Editing a nanobody against a Mu transposase domain

The binder covers a surface of loops and a short helix on a Mu transposase domain-containing protein from Bacillaceae, where hydrophobic side chains lie among charged ones. It is a nanobody (VHH), and both chains are numbered sequentially. Every structure and outcome here is computed, and none has been measured.

Target: MGTVKPLFPTSRWESREVSKDCFISYLGNKYSVPFRFASQRVKIRVTLEQELEIYDELECIAQHPLISEKAKMSMKAEHFEGIHSAKKRAEAKES

Starting binder: QVQLQESGGGLVQAGGSLRLSCKASGITVSNYATTWYRQAPGKERELVALITNAGNTVTVDSVKGRFTISRDNVQNTVYLEMNNLKPEDTAVYYCNAFNFDTRENYWGQGTQVTVSS

Predicted starting complex, target first:
């Protein structure tokens, strides 16, 4: 299972499915994605600065420093905002 | 019957410390992601810190270096250790338990933290 390194990183896009617990996997590590993208397909690339960028179409929805180890997890607290505060329709009426 | 009970809040002077506890019953807390939220008067509830079921933690930038989330699986309790408290930390603090697989979502009733200047 050799690693295919891009010669020109700006042209190396890959697709990933976001898990229902809001992570994508890349090179043996997991990276959080905003919860609204759970179970959706996203695009990823690694920049020259060794950042993993995650895109929905043309919009960058997450950035993480690329993890050089294995079996690690990068989490951003903002990706989980709203998942716990999503309320039942008790607040559905306009105030 | 699932219950999350927060405790440890109170009145403290700026620069002081408090440790909040969230004791769970009716669930095994290590099967859930546990989050501390806070809500100040007139503001929306905001996430403060999260610990995953695997024990990985994250805190928001505004409390980084001052707040630490931890879990004691034997006591079925999640903690928020708060140091160097500031008046802007004044809020009701809530714990939440969330299971990503089942989407179960449980809230405590909250504990008041008041930091006087």
């Amino acid at each position: 299972m050799g690693t295919v390194k891009p010669l020109f990183p700006t042209s190396r896009w890959e697709s990933r499915e976001v898990s229902k617990d809001c992570f994508i996997s890349y090179l043996g590590n997991k990276y959080s994605v905003p919860f609204r993208f759970a179970s959706q397909r996203v695009k990823i690339r690694v920049t020259l600065e060794q950042e993993l960028e995650i895109y929905d179409e043309l919009e960058c929805i997450a950035q993480h420093p690329l993890i050089s180890e294995k079996a690690k997890m990068s989490m951003k607290a903002e990706h989980f905002e709203g998942i716990h505060s999503a309320k039942k329709r008790a607040e559905a009426k306009e105030s | 019957q699932v219950q999350l009970q927060e405790s440890g809040g109170g009145l403290v002077q700026a620069g002081g410390s408090l440790r909040l506890s969230c004791k769970a019953s009716g669930i095994t807390v290590s099967n859930y992601a546990t989050t501390w939220y806070r809500q100040a008067p007139g503001k929306e509830r905001e996430l403060v810190a999260l610990i995953t079921n695997a024990g990985n933690t994250v805190t928001v930038d505004s409390v980084k270096g001052r707040f630490t989330i931890s879990r004691d699986n034997v006591q079925n309790t999640v903690y928020l250790e708060m140091n160097n408290l500031k008046p802007e930390d004044t809020a009701v603090y809530y714990c939440n338990a969330f299971n990503f697989d089942t989407r179960e979502n449980y809230w405590g009733q909250g504990t008041q933290v008041t930091v006087s200047s």

At the outset, the binder's CDR2 loop meets the target's Met75, Ala77 and Phe80, CDR3 meets Asp21, Phe80, Ile83 and His84, and the framework adds contacts with Phe80 and His84. Each candidate edits the parent sequence, meaning the best binder so far, and is compared with it.

1. The first edit is Phe100→His in CDR3, where the phenyl ring rests against the target's Asp21, Phe80 and Ile83. The candidate is a far poorer predicted binder, and no reliable pose emerges. Histidine keeps a ring but is probably too polar for these mostly hydrophobic neighbours.

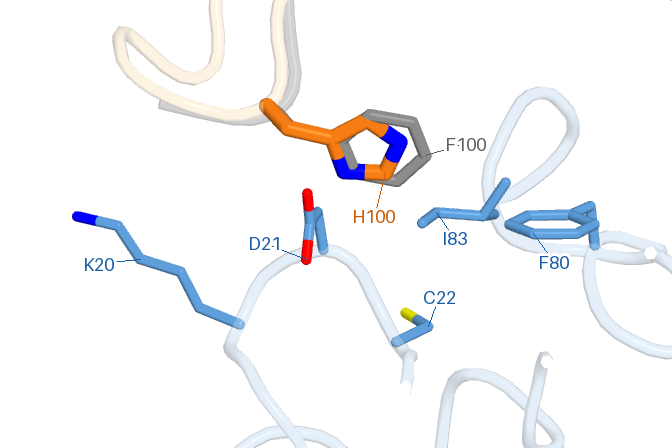
Phe100→His overlaid on the parent's pose near Asp21, Phe80 and Ile83, with the old side chain gray, the new one orange and target residues blue. In every panel, a dashed line is a polar contact in that particular model; some don't hold up in repeat predictions, and the text doesn't count them.

2. Phe100→Asn changes the same ring, alongside Val58→Ile at a CDR2 residue touching the target's Ala77. The pair is expected to reduce affinity, and its placement is uncertain. Losing the large nonpolar ring is a plausible cause, though the edits cannot be separated.

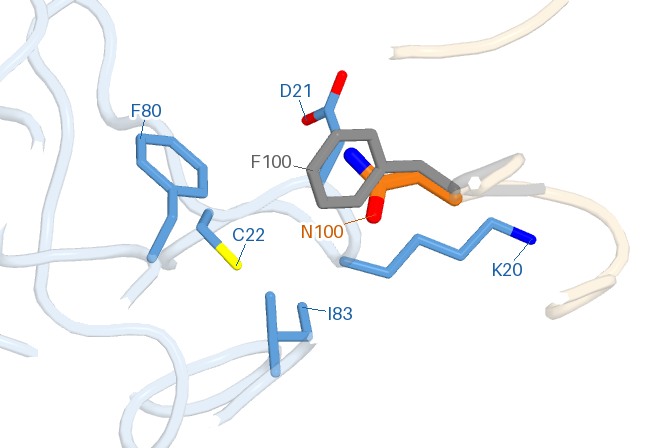
Phe100→Asn overlaid on the parent's pose, near the target's Asp21, Phe80 and Ile83.

3. Thr35→Asp alters a CDR1 residue with no lasting target contact, while Phe98→Glu replaces a CDR3 ring lying on the target's Ile83. Together they are predicted to destabilize the complex greatly, leaving no dependable pose. Burying charge beside isoleucine would be costly, but either acid could be responsible.

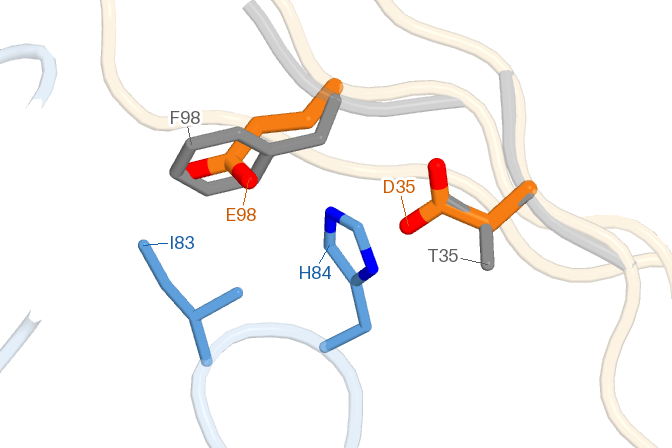
Phe98→Glu and Thr35→Asp overlaid on the parent's pose, near the target's Ile83 and His84.

4. Asp101→Arg reverses the charge of a CDR3 residue that only grazes the target's Lys20. Predicted affinity is essentially unchanged, and the parent sequence stays. The arginine finds no steady partner, suggesting that charge here matters little in this pose.

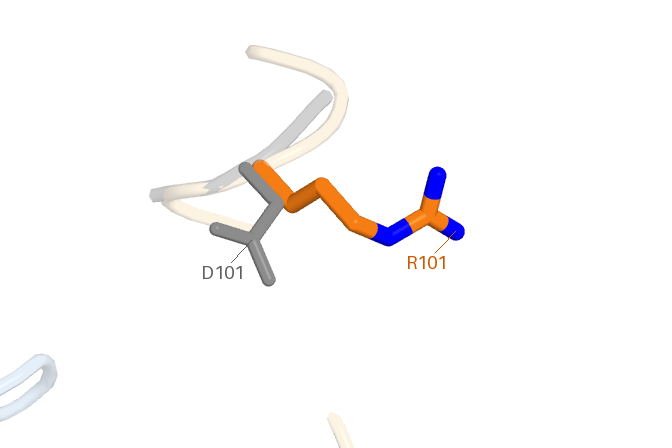
Asp101→Arg, with the parent overlaid on the candidate's pose and no target residue close enough to draw.

5. Leu50→Phe enlarges a CDR2 residue touching the target's Phe80, and Phe100→Val shrinks the ring that also meets it. This candidate underperforms in silico and cannot be placed with confidence. Valine may leave a gap, or the new phenylalanine may crowd the interface.

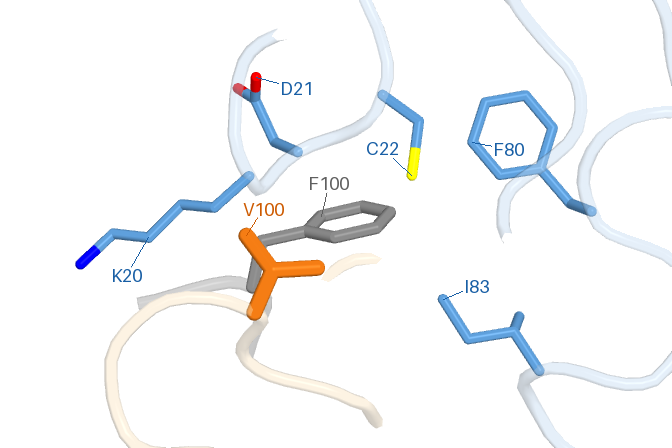
Phe100→Val overlaid on the parent's pose, near the target's Asp21, Phe80 and Ile83.

6. Leu50→Val shortens that contact with the target's Phe80, while Asn53→His changes a CDR2 residue with no consistent partner. The pair is expected to enhance affinity and becomes the parent sequence. The pose shifts: Val50 still meets Phe80, and His53 lies against the target's Lys20 and Asp21, hydrogen bonding to the latter. The binder's Ala54 backbone also bonds to Asp21, its Tyr37 bonds to the Ile83 backbone, and its Phe100 reaches Phe35. A shorter side chain and a new polar anchor may jointly allow a better fit.

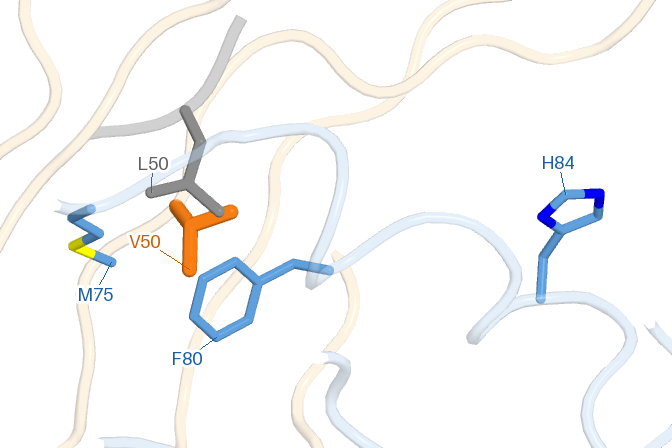
Leu50→Val beside the target's Met75, Phe80 and His84.

7. Val29→Phe changes a CDR1 residue outside the interface, and Arg103→Tyr replaces a CDR3 residue that brushes the target's Phe35, Arg36, Lys88 and Arg89. The result is a better predicted binder, and both edits carry forward. Tyr103 settles against the target's Phe35, Ala86 and Lys88, and the binder's Leu47 gains Ala77. A neutral ring plausibly suits this basic, partly nonpolar patch better than another positive charge. Phe29 makes no steady contact, though an indirect contribution remains possible.

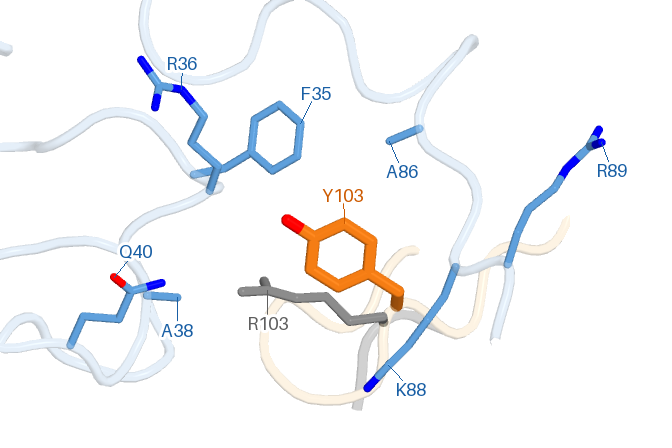
Arg103→Tyr among the target's Phe35, Arg36, Ala86, Lys88 and Arg89.

8. Thr52→Ser trims a CDR2 residue that hydrogen bonds to the target's Asp21 and touches Phe80. With it comes Phe98→Leu, at a ring now contacting the target's Phe35, Ile83 and Ala86. The candidate underperforms badly in silico. Ser52 merely touches Asp21, Leu98 keeps only Ile83, and the binder's Asn105 loses its bond to the Ile83 backbone. Both old residues branch or spread differently from their replacements, so altered shape may matter, but neither edit can be singled out.

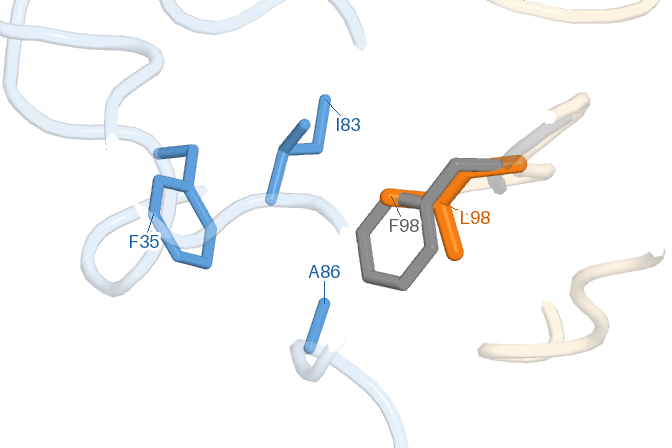
Phe98→Leu near the target's Phe35, Ile83 and Ala86.

9. Asn96→Leu changes a CDR3 residue skimming the target's Ile83, and Tyr103→Glu replaces the ring on Phe35, Ala86 and Lys88. These edits are predicted to destabilize the complex. Leu96 packs against Ile83, while Glu103 forms a salt bridge with the target's Arg89 and a hydrogen bond to the Lys88 backbone. Those gains may not repay the ring's lost packing and the loosening of CDR2, where Thr52 gives up its bond to Asp21.

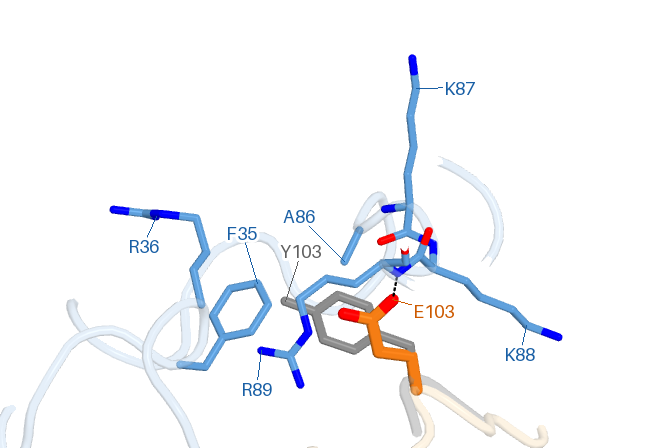
Tyr103→Glu near the target's Phe35, Ala86, Lys88 and Arg89.

10. Val50→Leu restores the starting residue where valine now touches the target's Met75 and Phe80. The reversal is expected to reduce affinity. Leucine keeps only Phe80, and the binder's Leu47 loses the target's Ala77 and Glu81. The longer side chain seems to hold its neighbours away, supporting a role for valine in candidate 6.

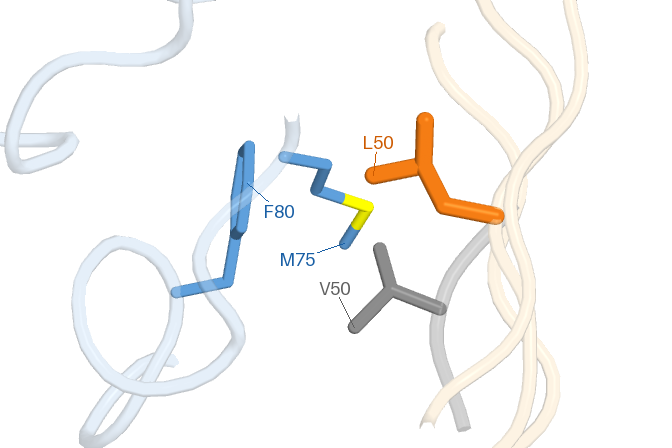
Val50→Leu beside the target's Met75 and Phe80.

11. Tyr103→Asp, made alone, puts a short acid in place of the ring on the target's Phe35, Ala86 and Lys88. This is a poorer predicted binder. Aspartate forms a salt bridge with the target's Arg89 but loses the ring's packing. An exposed ion pair competes with water and is probably worth less than that broad contact.

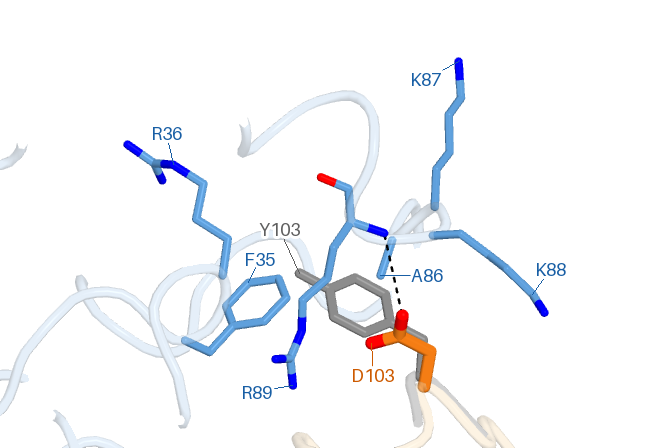
Tyr103→Asp near the target's Phe35, Ala86, Lys88 and Arg89.

12. Val50→Ala cuts back the side chain lying on the target's Met75 and Phe80. It is predicted to destabilize the complex severely. Alanine touches Phe80 but no longer Met75, probably leaving a cavity. Since leucine also falls short, the site appears to need a particular size.

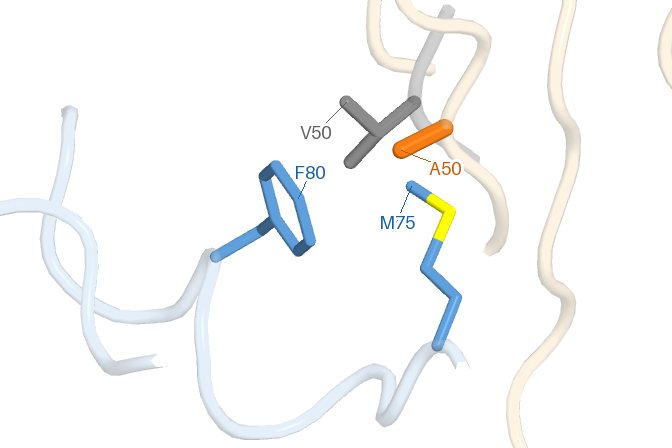
Val50→Ala beside the target's Met75 and Phe80.

13. His53→Ser replaces a residue that packs against and hydrogen bonds to the target's Asp21, while Tyr103→Arg removes the ring on Phe35, Ala86 and Lys88. Expected affinity drops sharply. Ser53 hardly reaches Asp21, and Arg103 is left against the target's like-charged Arg89. Weakening separate anchors at once likely explains the size of the loss.

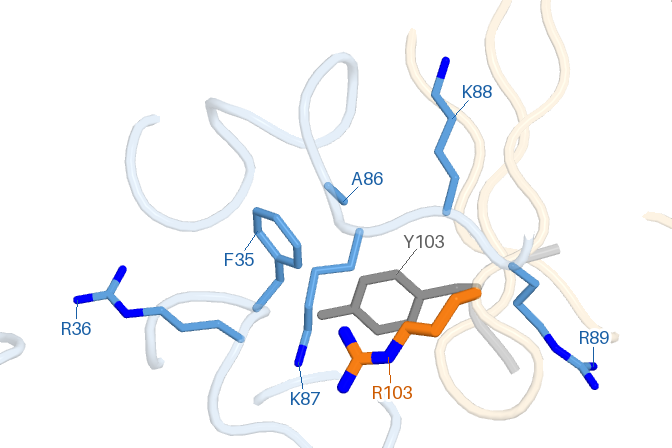
Tyr103→Arg near the target's Phe35, Ala86, Lys88 and Arg89.

14. Asn96→Trp puts a bulky ring where asparagine only skims the target's Ile83. The candidate is a much poorer predicted binder. Tryptophan contacts the target's Ile83 and His84, but the binder's Phe98 loses Phe35 and Ala86, and its Thr52 loses Phe80. The ring may act as a wedge that disturbs the surrounding fit.

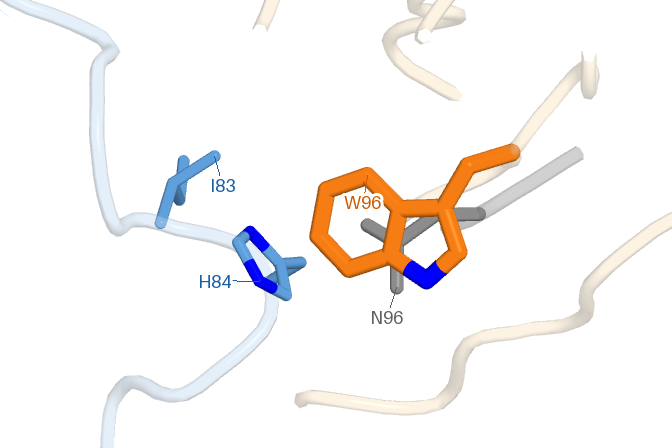
Asn96→Trp beside the target's Ile83 and His84.

15. Val50→Ile lengthens the residue on the target's Met75 and Phe80, and Asn56→Asp charges a CDR2 residue touching Phe23 and Met73. The combination underperforms in silico. Ile50 keeps valine's partners, while Asp56 trades the target's Phe23 for a salt bridge with Lys30. The binder's Leu47 loses Ala77 and Glu81, as in candidate 10, which hints at crowding from position 50, although the aspartate may also contribute.

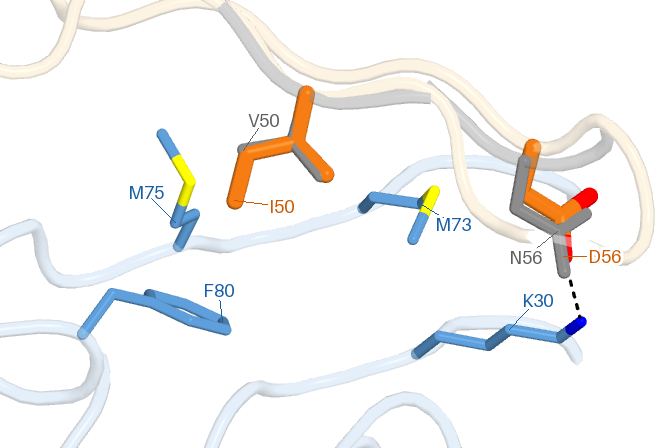
Asn56→Asp and Val50→Ile near the target's Lys30, Met73, Met75 and Phe80, with the parent overlaid on the candidate's pose.

16. Asn56→Tyr enlarges the residue on the target's Phe23 and Met73, paired with Tyr103→Arg at the Phe35, Ala86 and Lys88 patch. The edits are expected to reduce affinity. Tyr56 extends to the target's Lys30 and Met75, but Arg103 only brushes Lys87, Lys88 and Arg89. Lost ring packing and charge repulsion could mask any benefit from Tyr56.

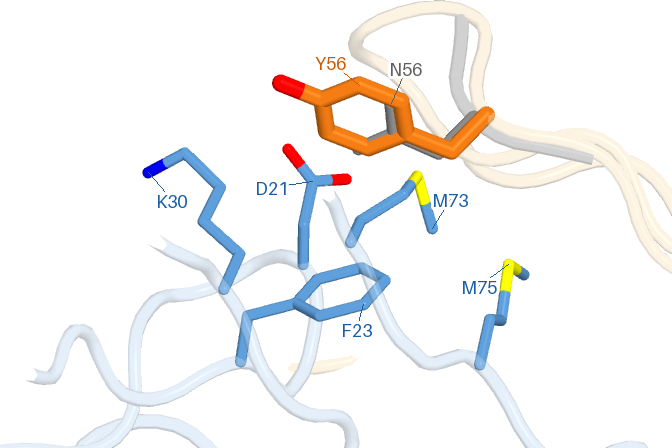
Asn56→Tyr among the target's Phe23, Lys30, Met73 and Met75.

17. Phe98→Ile replaces the ring touching the target's Phe35, Ile83 and Ala86. The candidate outperforms in silico and becomes the parent sequence. Ile98 retains only Ile83, and the binder's Thr52 loses its bond to Asp21, but framework Tyr37 gains packing on Ile83 and hydrogen bonds to the target's Phe80 and Gly82 backbones. The compact, beta-branched side chain may let the framework sit closer. Leucine also kept only Ile83 in candidate 8, so that loss more likely reflects its shape or the accompanying Ser52.

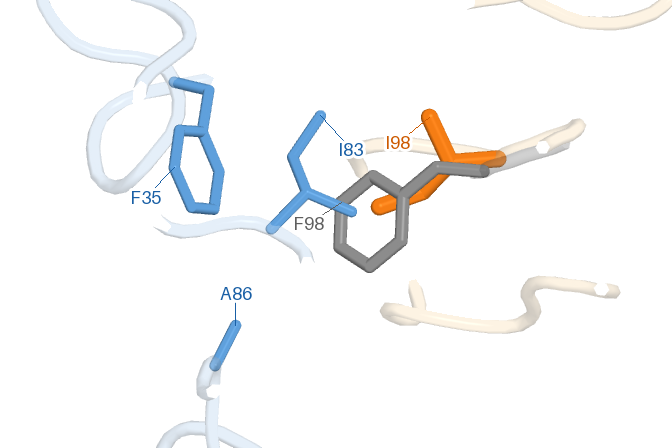
Phe98→Ile near the target's Phe35, Ile83 and Ala86.

18. Phe100→His returns in the new background, where the ring lies among the target's Cys22, Phe35, Phe80 and Ile83. It is predicted to destabilize the complex greatly, and no trustworthy pose results. As in candidate 1, a polar ring seems ill suited to this hydrophobic pocket.

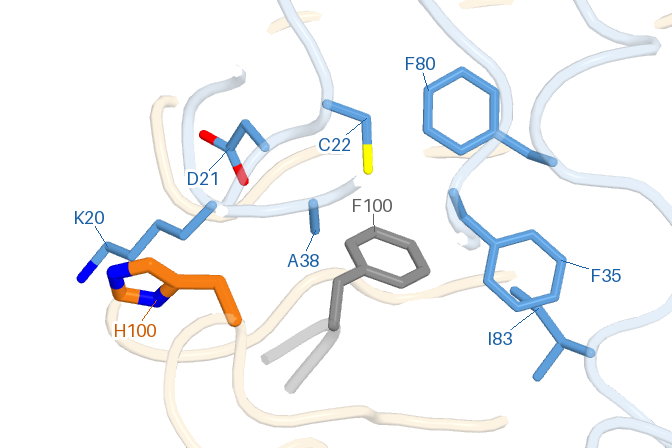
Phe100→His overlaid on the parent's pose, among the target's Cys22, Phe35, Phe80 and Ile83.

The best design is candidate 17, which carries Val29→Phe, Leu50→Val, Asn53→His, Phe98→Ile and Arg103→Tyr. It is a far better predicted binder than the start, with an interface modelled at moderate confidence.

Final binder: QVQLQESGGGLVQAGGSLRLSCKASGITFSNYATTWYRQAPGKERELVAVITHAGNTVTVDSVKGRFTISRDNVQNTVYLEMNNLKPEDTAVYYCNAINFDTYENYWGQGTQVTVSS

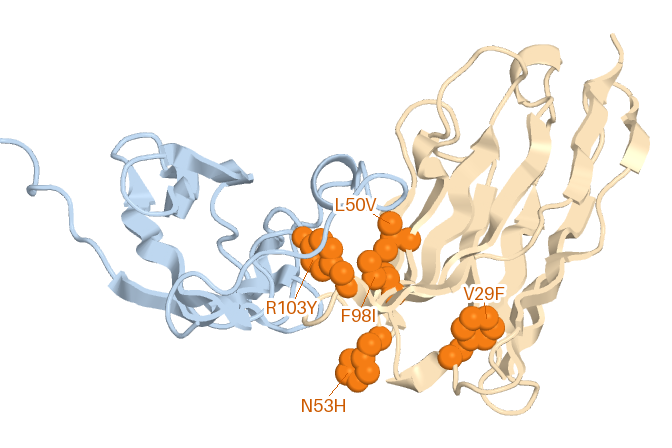
The final complex, with the target pale blue, the binder pale orange and side chains that differ from the start as orange spheres.

For this target, the predictions favor a closely fitted hydrophobic core. The binder's Phe100 fills the pocket at the target's Cys22, Phe35, Phe80 and Ile83, and every candidate replacing it fares worse. Binder position 50 suits valine against Met75 and Phe80, and position 98 suits isoleucine against Ile83. Around this core, the predictions favor the binder's Tyr103 on the target's Phe35, Ala86 and Lys88, and a hydrogen bonding residue such as His53 at Asp21, though His53 is never tested alone. The framework also carries the interface, with Tyr37 bonding to the target's backbone and Arg45, Leu47 and Trp107 resting on the stretch from Ala77 to His84.

The changes to avoid, by these predictions, are polarity at binder position 100, a bulky ring at 96, smaller or larger side chains at 50, and charge in place of the ring at 103. A new salt bridge or contact is a poor trade when it costs the packing around it.